The target is an ADF-H domain-containing protein from sordariomyceta, or possibly one domain of it, with the sequence: MLGCHHPSAMNGLDAPEIAAAYEAVRSDKDTTNWLLVSHAAGSGQKLTLSRTGSGGVAELSSALDDAQVQYGYARVEYANDKESRRVKFVLVVWIGEGTGVMRKARVSVESGDVKRALAHHSIAVTASDRADLDEGDLVARLRKVGGADYNGGRG

The starting design is a minibinder of 83 residues: MFEEMHSLLEAALHIESLQNKRNFIIIFMMGLVENKAKGLLSKSERRVLKRKFRQFILDYKKELGGRIDEEIDEVLRELEAFQ

The site is a helical part of the target, from V101 to R116, where nonpolar side chains lie among lysines, arginines and serines. From the binder's first helix, M5 rests on the target's M102, L8 on A105, R106 and V109, and A11 on V109. The binder's loop residue I15 and second-helix residue F24 both meet S108 and V109. Further along that helix, I27 contacts the target's V101, K104 and A105, F28 contacts M102, and M30 contacts V101.

All structures and outcomes described here are computed, and none comes from a binding experiment. Each design is made by editing the template, the best binder up to that point, and is compared with it.

With F24I, predicted binding is much weaker. The template's phenylalanine covers the target's S108 and V109, whereas the variant has no reliable placement on the target. Isoleucine is also hydrophobic, but it is shorter and branches near the backbone, so it probably cannot replace the broad face of the ring.

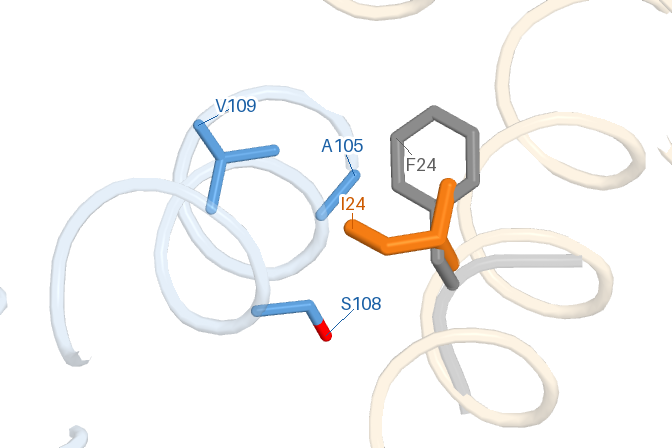
F24I is overlaid on the template's pose near A105, S108 and V109, with the old side chain in gray, the new one in orange and target residues in blue. Each close-up shows one of several predicted models, with close polar atoms joined by dashes; the text follows the consensus of the predictions, so the two can differ.

M30L is expected to hurt. Methionine at this second-helix position lies against the target's V101, and with leucine the binding mode becomes uncertain. The two are similar in size, which suggests that methionine's flexible, unbranched shape matters.

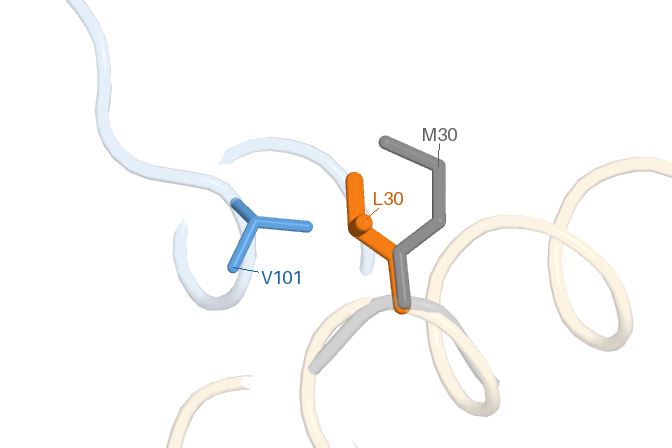
M30L is overlaid on the template's pose beside the target's V101.

L8Y+A12L is computed to be highly unfavorable. In the template, L8 sits against the target's A105, R106 and V109, while A12 only grazes V109. Enlarging both may crowd the first helix off the site, but the variant has no dependable pose, and neither edit can be blamed individually.

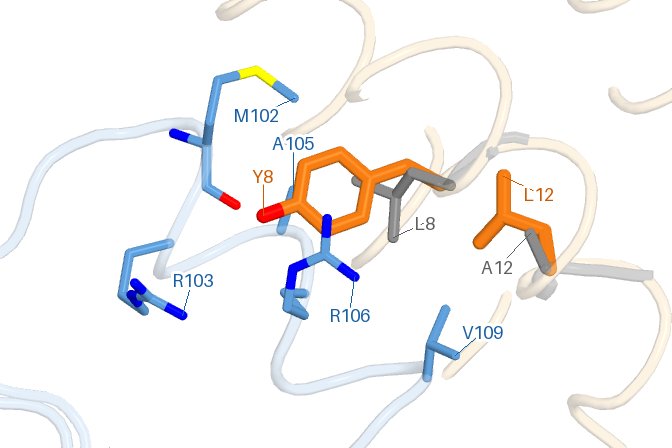
L8Y+A12L is superimposed on the template near target residues M102, A105, R106 and V109.

Predicted affinity falls sharply with G31Y+E34V. Both positions are in the second helix and make only glancing contact, G31 with the target's V101 and M102, and E34 with V101. The resulting complex is poorly defined. A ring may not fit where glycine stood, or the loss of glutamate may be responsible.

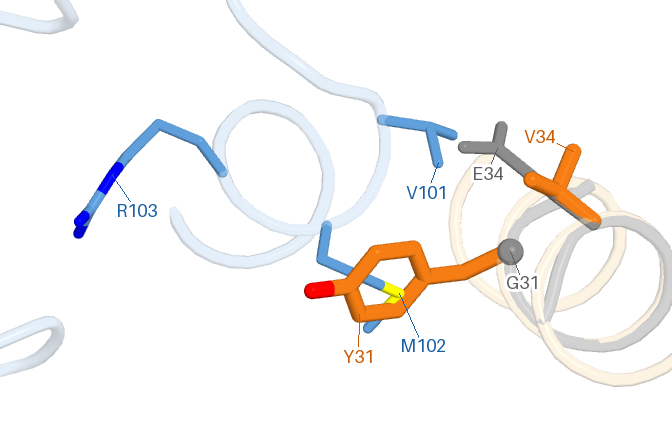
G31Y+E34V is placed on the template's pose by the target's V101, M102 and R103.

L8E is expected to hurt severely. Glutamate could in principle pair with the target's R106, but the leucine it replaces also covers A105 and V109, and no convincing complex forms. Burying a charge against these nonpolar residues probably costs more than a salt bridge could return.

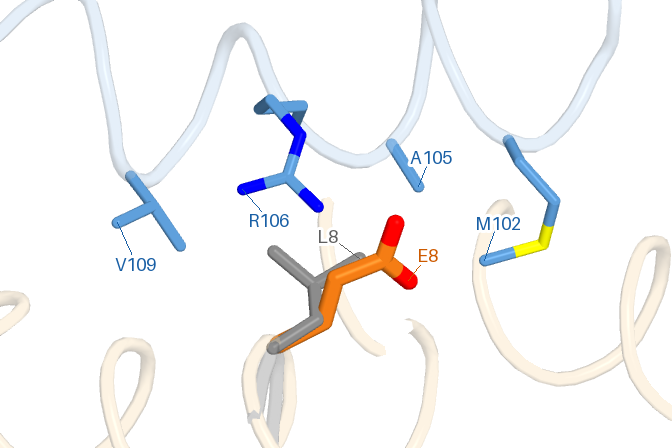
L8E is overlaid on the template among target residues M102, A105, R106 and V109.

L8D likewise gives far lower predicted affinity. Aspartate resembles leucine in outline, yet it offers a charged group to the same A105 and V109 surface, and the pose is again unresolved. The two acidic edits together suggest that position 8 needs nonpolar packing despite the nearby arginine.

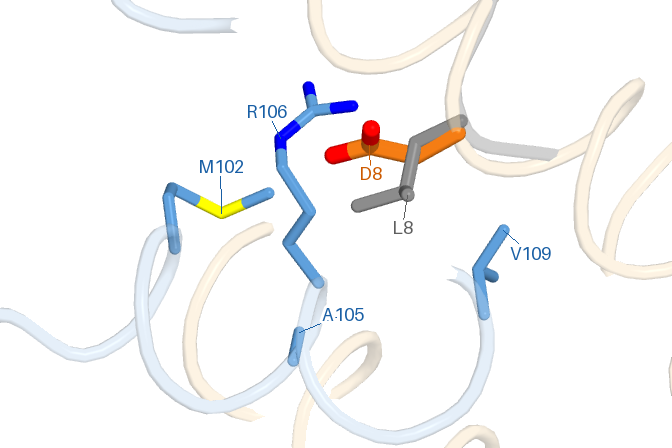
L8D is superimposed on the template beside the target's A105, R106 and V109.

For L8M+F24Y, predicted binding is much weaker. Both edits are conservative, but they alter two residues that share the target's V109, and the model cannot place the variant with confidence. Either the loss of leucine's branched shape or the added hydroxyl on the ring could be the cause.

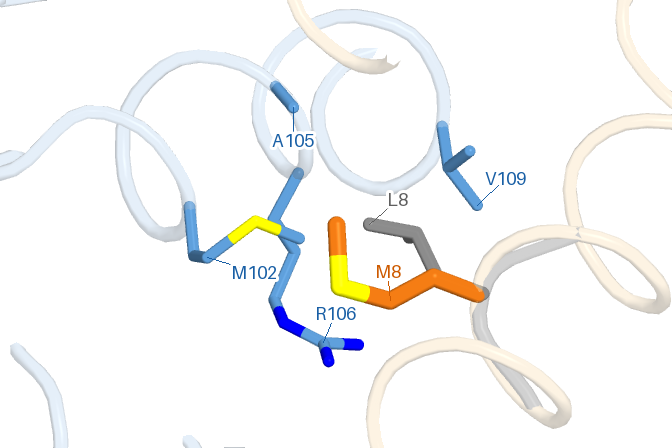
The L8M edit is overlaid on the template near target residues M102, A105, R106 and V109.

E34D leaves predicted affinity about the same. Aspartate brushes the target's V101 as glutamate does, although the binder's I27 loses its contact with that valine. A shorter acid appears to be tolerated here, but the template keeps E34.

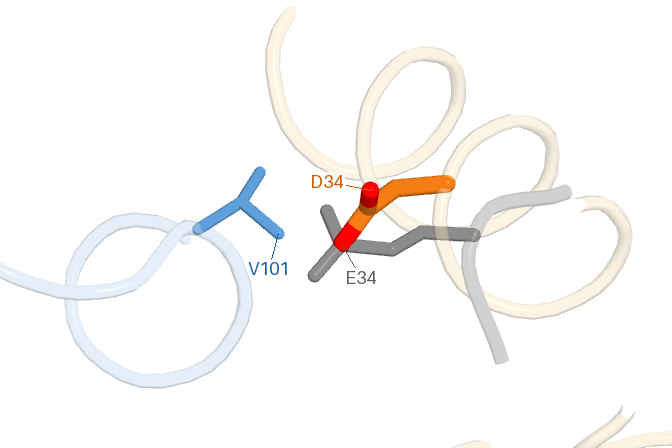
E34D is shown beside the target's V101.

A11M is computed to be unfavorable. The small first-helix alanine fits against the target's V109, and with methionine the arrangement is no longer certain. The helix probably passes too close to the target to accommodate a long side chain.

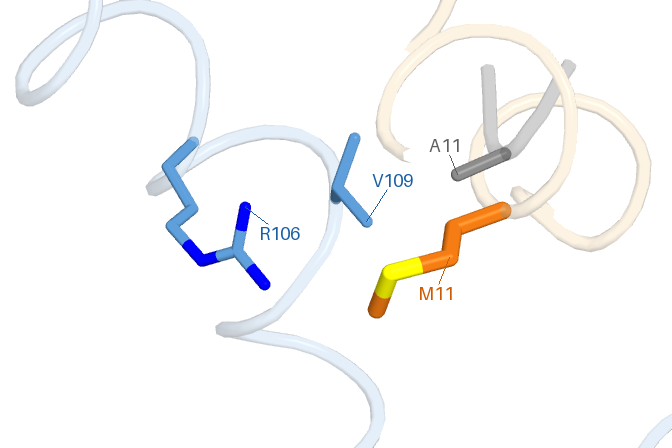
A11M is shown with the target's R106 and V109.

Predicted affinity decreases with M5L. The template's methionine lies on the target's M102, while the leucine variant lacks a trustworthy pose. As at position 30, a flexible chain may follow the target surface better than a branched one.

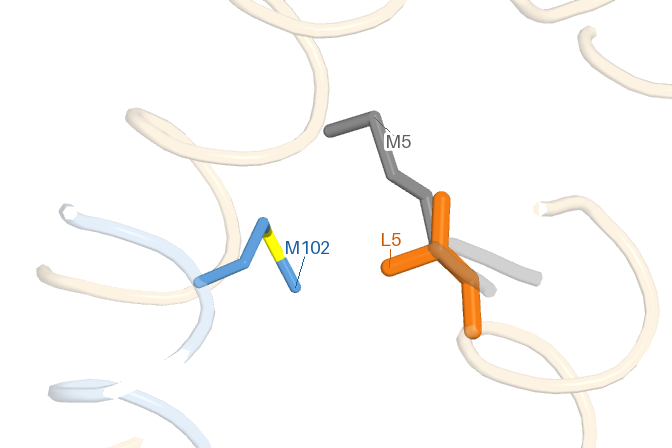
M5L is shown next to the target's M102.

A11S is computed to be roughly neutral. Serine keeps the contact with the target's V109. Elsewhere, the binder's F24 gains a backbone hydrogen bond to S108, and I27 leaves V101. Taken with A11M, this suggests that small size matters more than strict hydrophobicity at position 11. The template retains alanine.

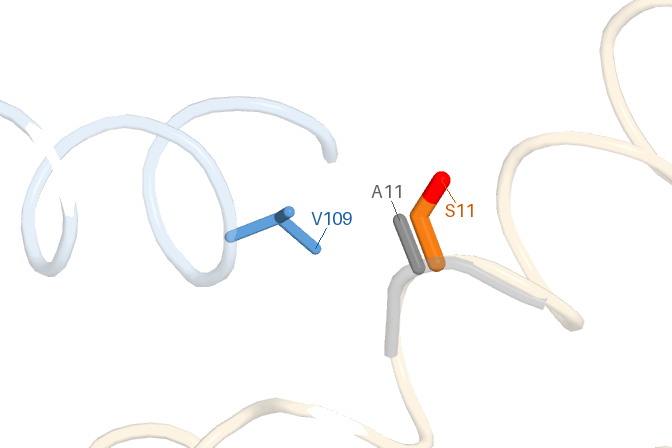
A11S is shown against the target's V109.

E34G is expected to hurt considerably. Glutamate hardly reaches the target's V101, so the contacts do not explain why the variant has no settled pose. Glycine may destabilize the second helix, and it also removes the charge that aspartate preserves.

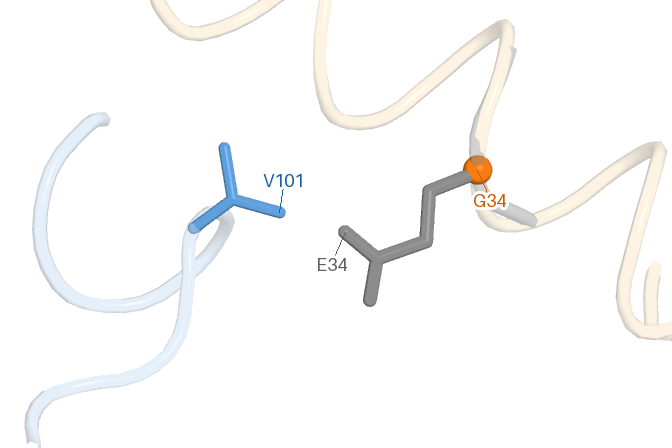
E34G is overlaid on the template next to the target's V101.

With G31A, predicted affinity increases greatly. Where glycine only skims the target's V101 and M102, alanine sits firmly on V101. The surrounding contacts shift too: the binder's M1 and E4 gain M102, while I27 loses V101 and F28 loses M102. The added methyl group plausibly fills a small gap, and alanine also favors a helix more than glycine does. This design becomes the template.

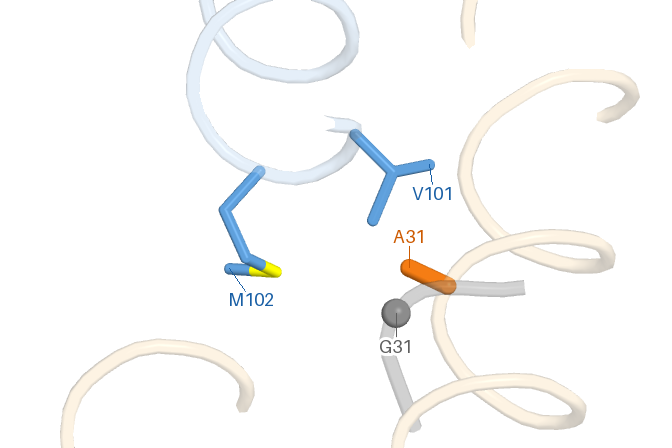
G31A is shown with the target's V101 and M102.

E34Y makes predicted binding far weaker. In the new template, E34 lies properly against the target's V101, but the tyrosine variant cannot be positioned reliably. A larger nonpolar surface does not seem to compensate for losing the acid.

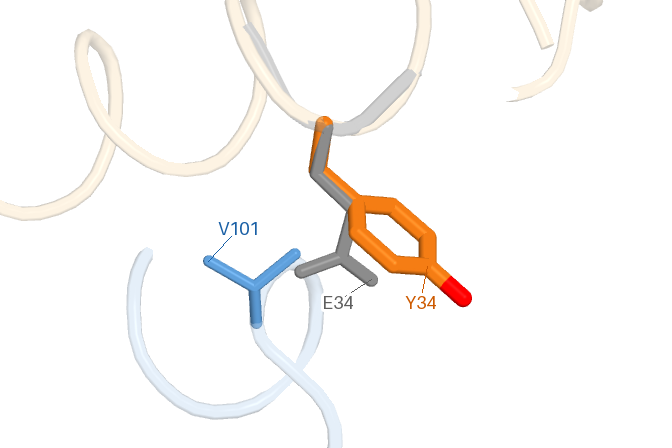
E34Y is superimposed on the template beside the target's V101.

E4L+A11I is computed to be strongly unfavorable. These first-helix positions contact the target's M102 and V109, respectively, and making both more hydrophobic leaves the complex ill defined. Crowding at position 11 would agree with A11M, although the loss of E4 may also contribute.

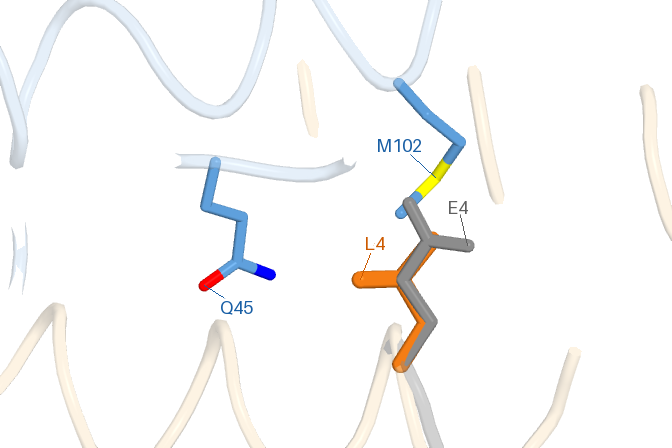
The E4L edit is overlaid on the template near the target's Q45 and M102.

Predicted affinity is much lower with E34A. Glutamate's contact with the target's V101 gives way to an uncertain pose, even though alanine suits a helix well. Helix flexibility therefore cannot be the common explanation at position 34. Only aspartate is tolerated in place of glutamate, which points to the negative charge, though the contacts reveal no charged partner.

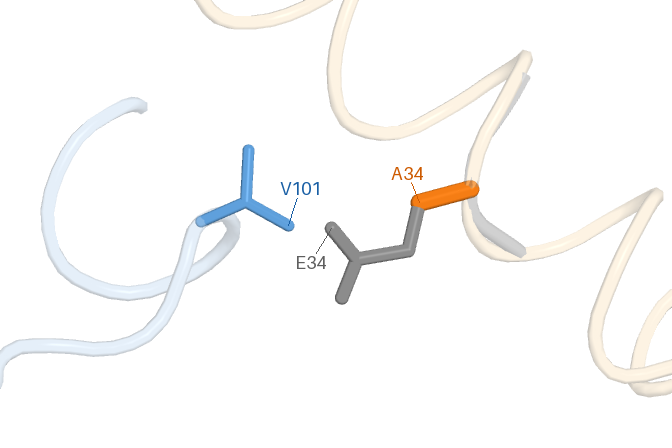
E34A is placed on the template's pose by the target's V101.

I27V is expected to help. Valine, one carbon smaller, keeps isoleucine's contacts with the target's K104 and A105, while the binder's F24 stops packing against S108. The contacts give no clear reason for the gain, but less bulk may let the second helix seat more comfortably. The edit joins G31A in the template.

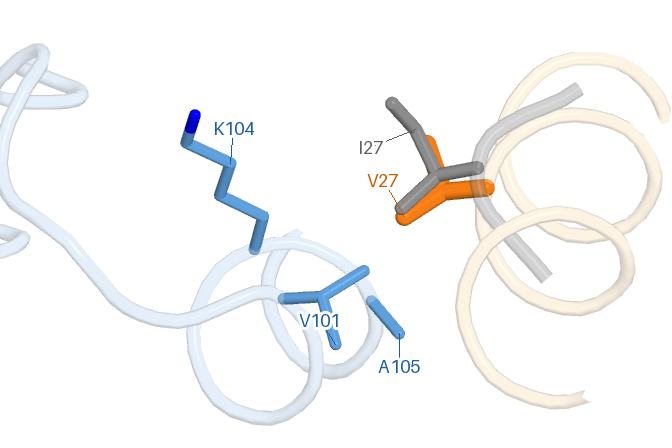
I27V is shown among target residues V101, K104 and A105.

For E4I+N20S, predicted affinity drops steeply. The template's E4 now both rests on the target's M102 and forms a salt bridge with R106, and N20, in the second helix, has a backbone hydrogen bond to S108. The variant has no credible pose. Isoleucine cannot make the salt bridge, which is a plausible cause, but its effect is not separated from that of N20S.

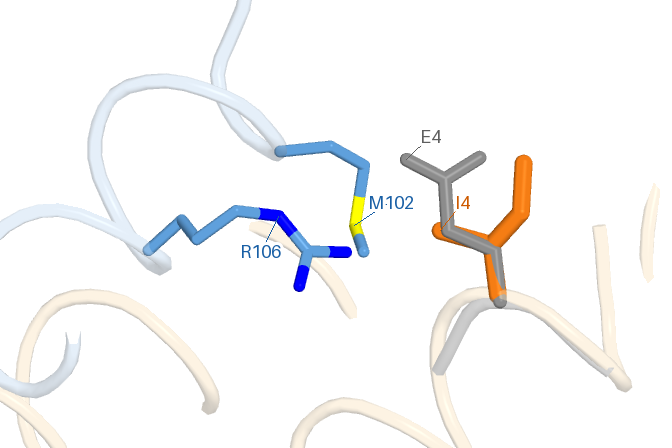
The E4I edit is overlaid on the template beside the target's M102 and R106.

With H6Y+N20D, predicted binding is stronger. Position 6, in the first helix, makes no lasting contact with the target as either histidine or tyrosine. D20 keeps the backbone hydrogen bond to S108 and adds a salt bridge to the target's K115, gaining a charge with almost no change in shape. That pairing is a reasonable explanation, although an indirect contribution from H6Y cannot be excluded. Both edits enter the template.

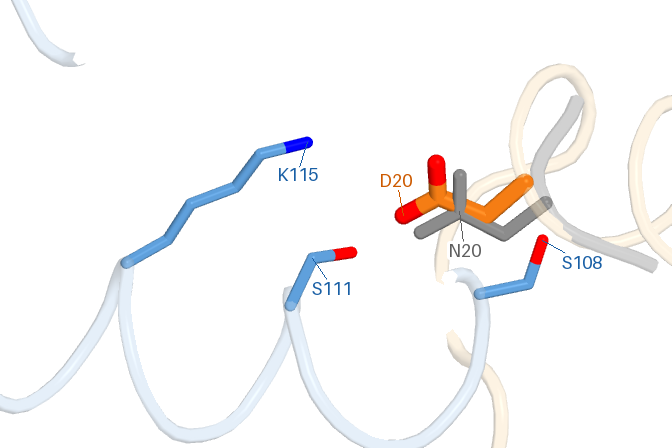
The N20D edit is shown with the target's S108, S111 and K115.

The best design overall thus carries H6Y+N20D+I27V+G31A. Its predicted binding is far stronger than that of the starting design, and its interface is modelled with confidence. Its sequence is: MFEEMYSLLEAALHIESLQDKRNFIIVFMMALVENKAKGLLSKSERRVLKRKFRQFILDYKKELGGRIDEEIDEVLRELEAFQ

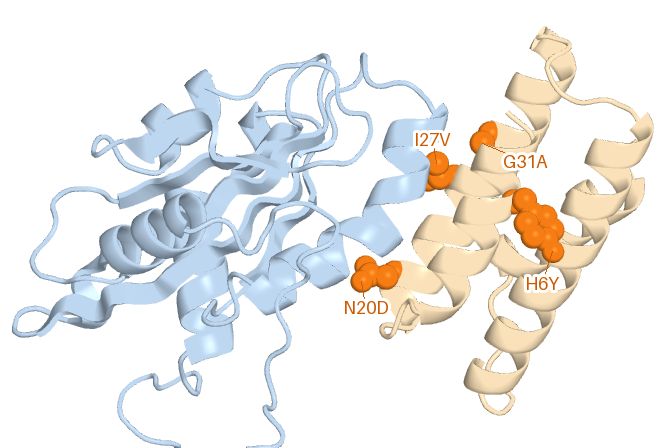
The final complex is shown with the target in pale blue, the binder in pale orange and the side chains that differ from the start as orange spheres.

For this target, the predictions favor a closely fitted nonpolar core. Binder residues M1 and M5 cover the target's M102, L8 covers A105 and R106, and A11 and I15 cover V109. Methionine is preferred to leucine at positions 5 and 30, and phenylalanine to isoleucine at 24, even though M30 is not among the final contacts and F24 is left with a backbone hydrogen bond to S108. Where the binder seems to approach most closely, compact side chains do best: alanine or serine at 11, valine at 27 against K104 and A105, and alanine rather than glycine at 31 against V101.

Around this core, the predictions favor acidic residues. The binder's E4 pairs with the target's R106, E16 with R116 and D20 with K115, though none of these bridges is tested by a single edit. Position 34, beside V101, also prefers an acid. The changes to avoid are a negative charge at position 8, bulk at 11, loss of the ring at 24 and loss of the acid at 34.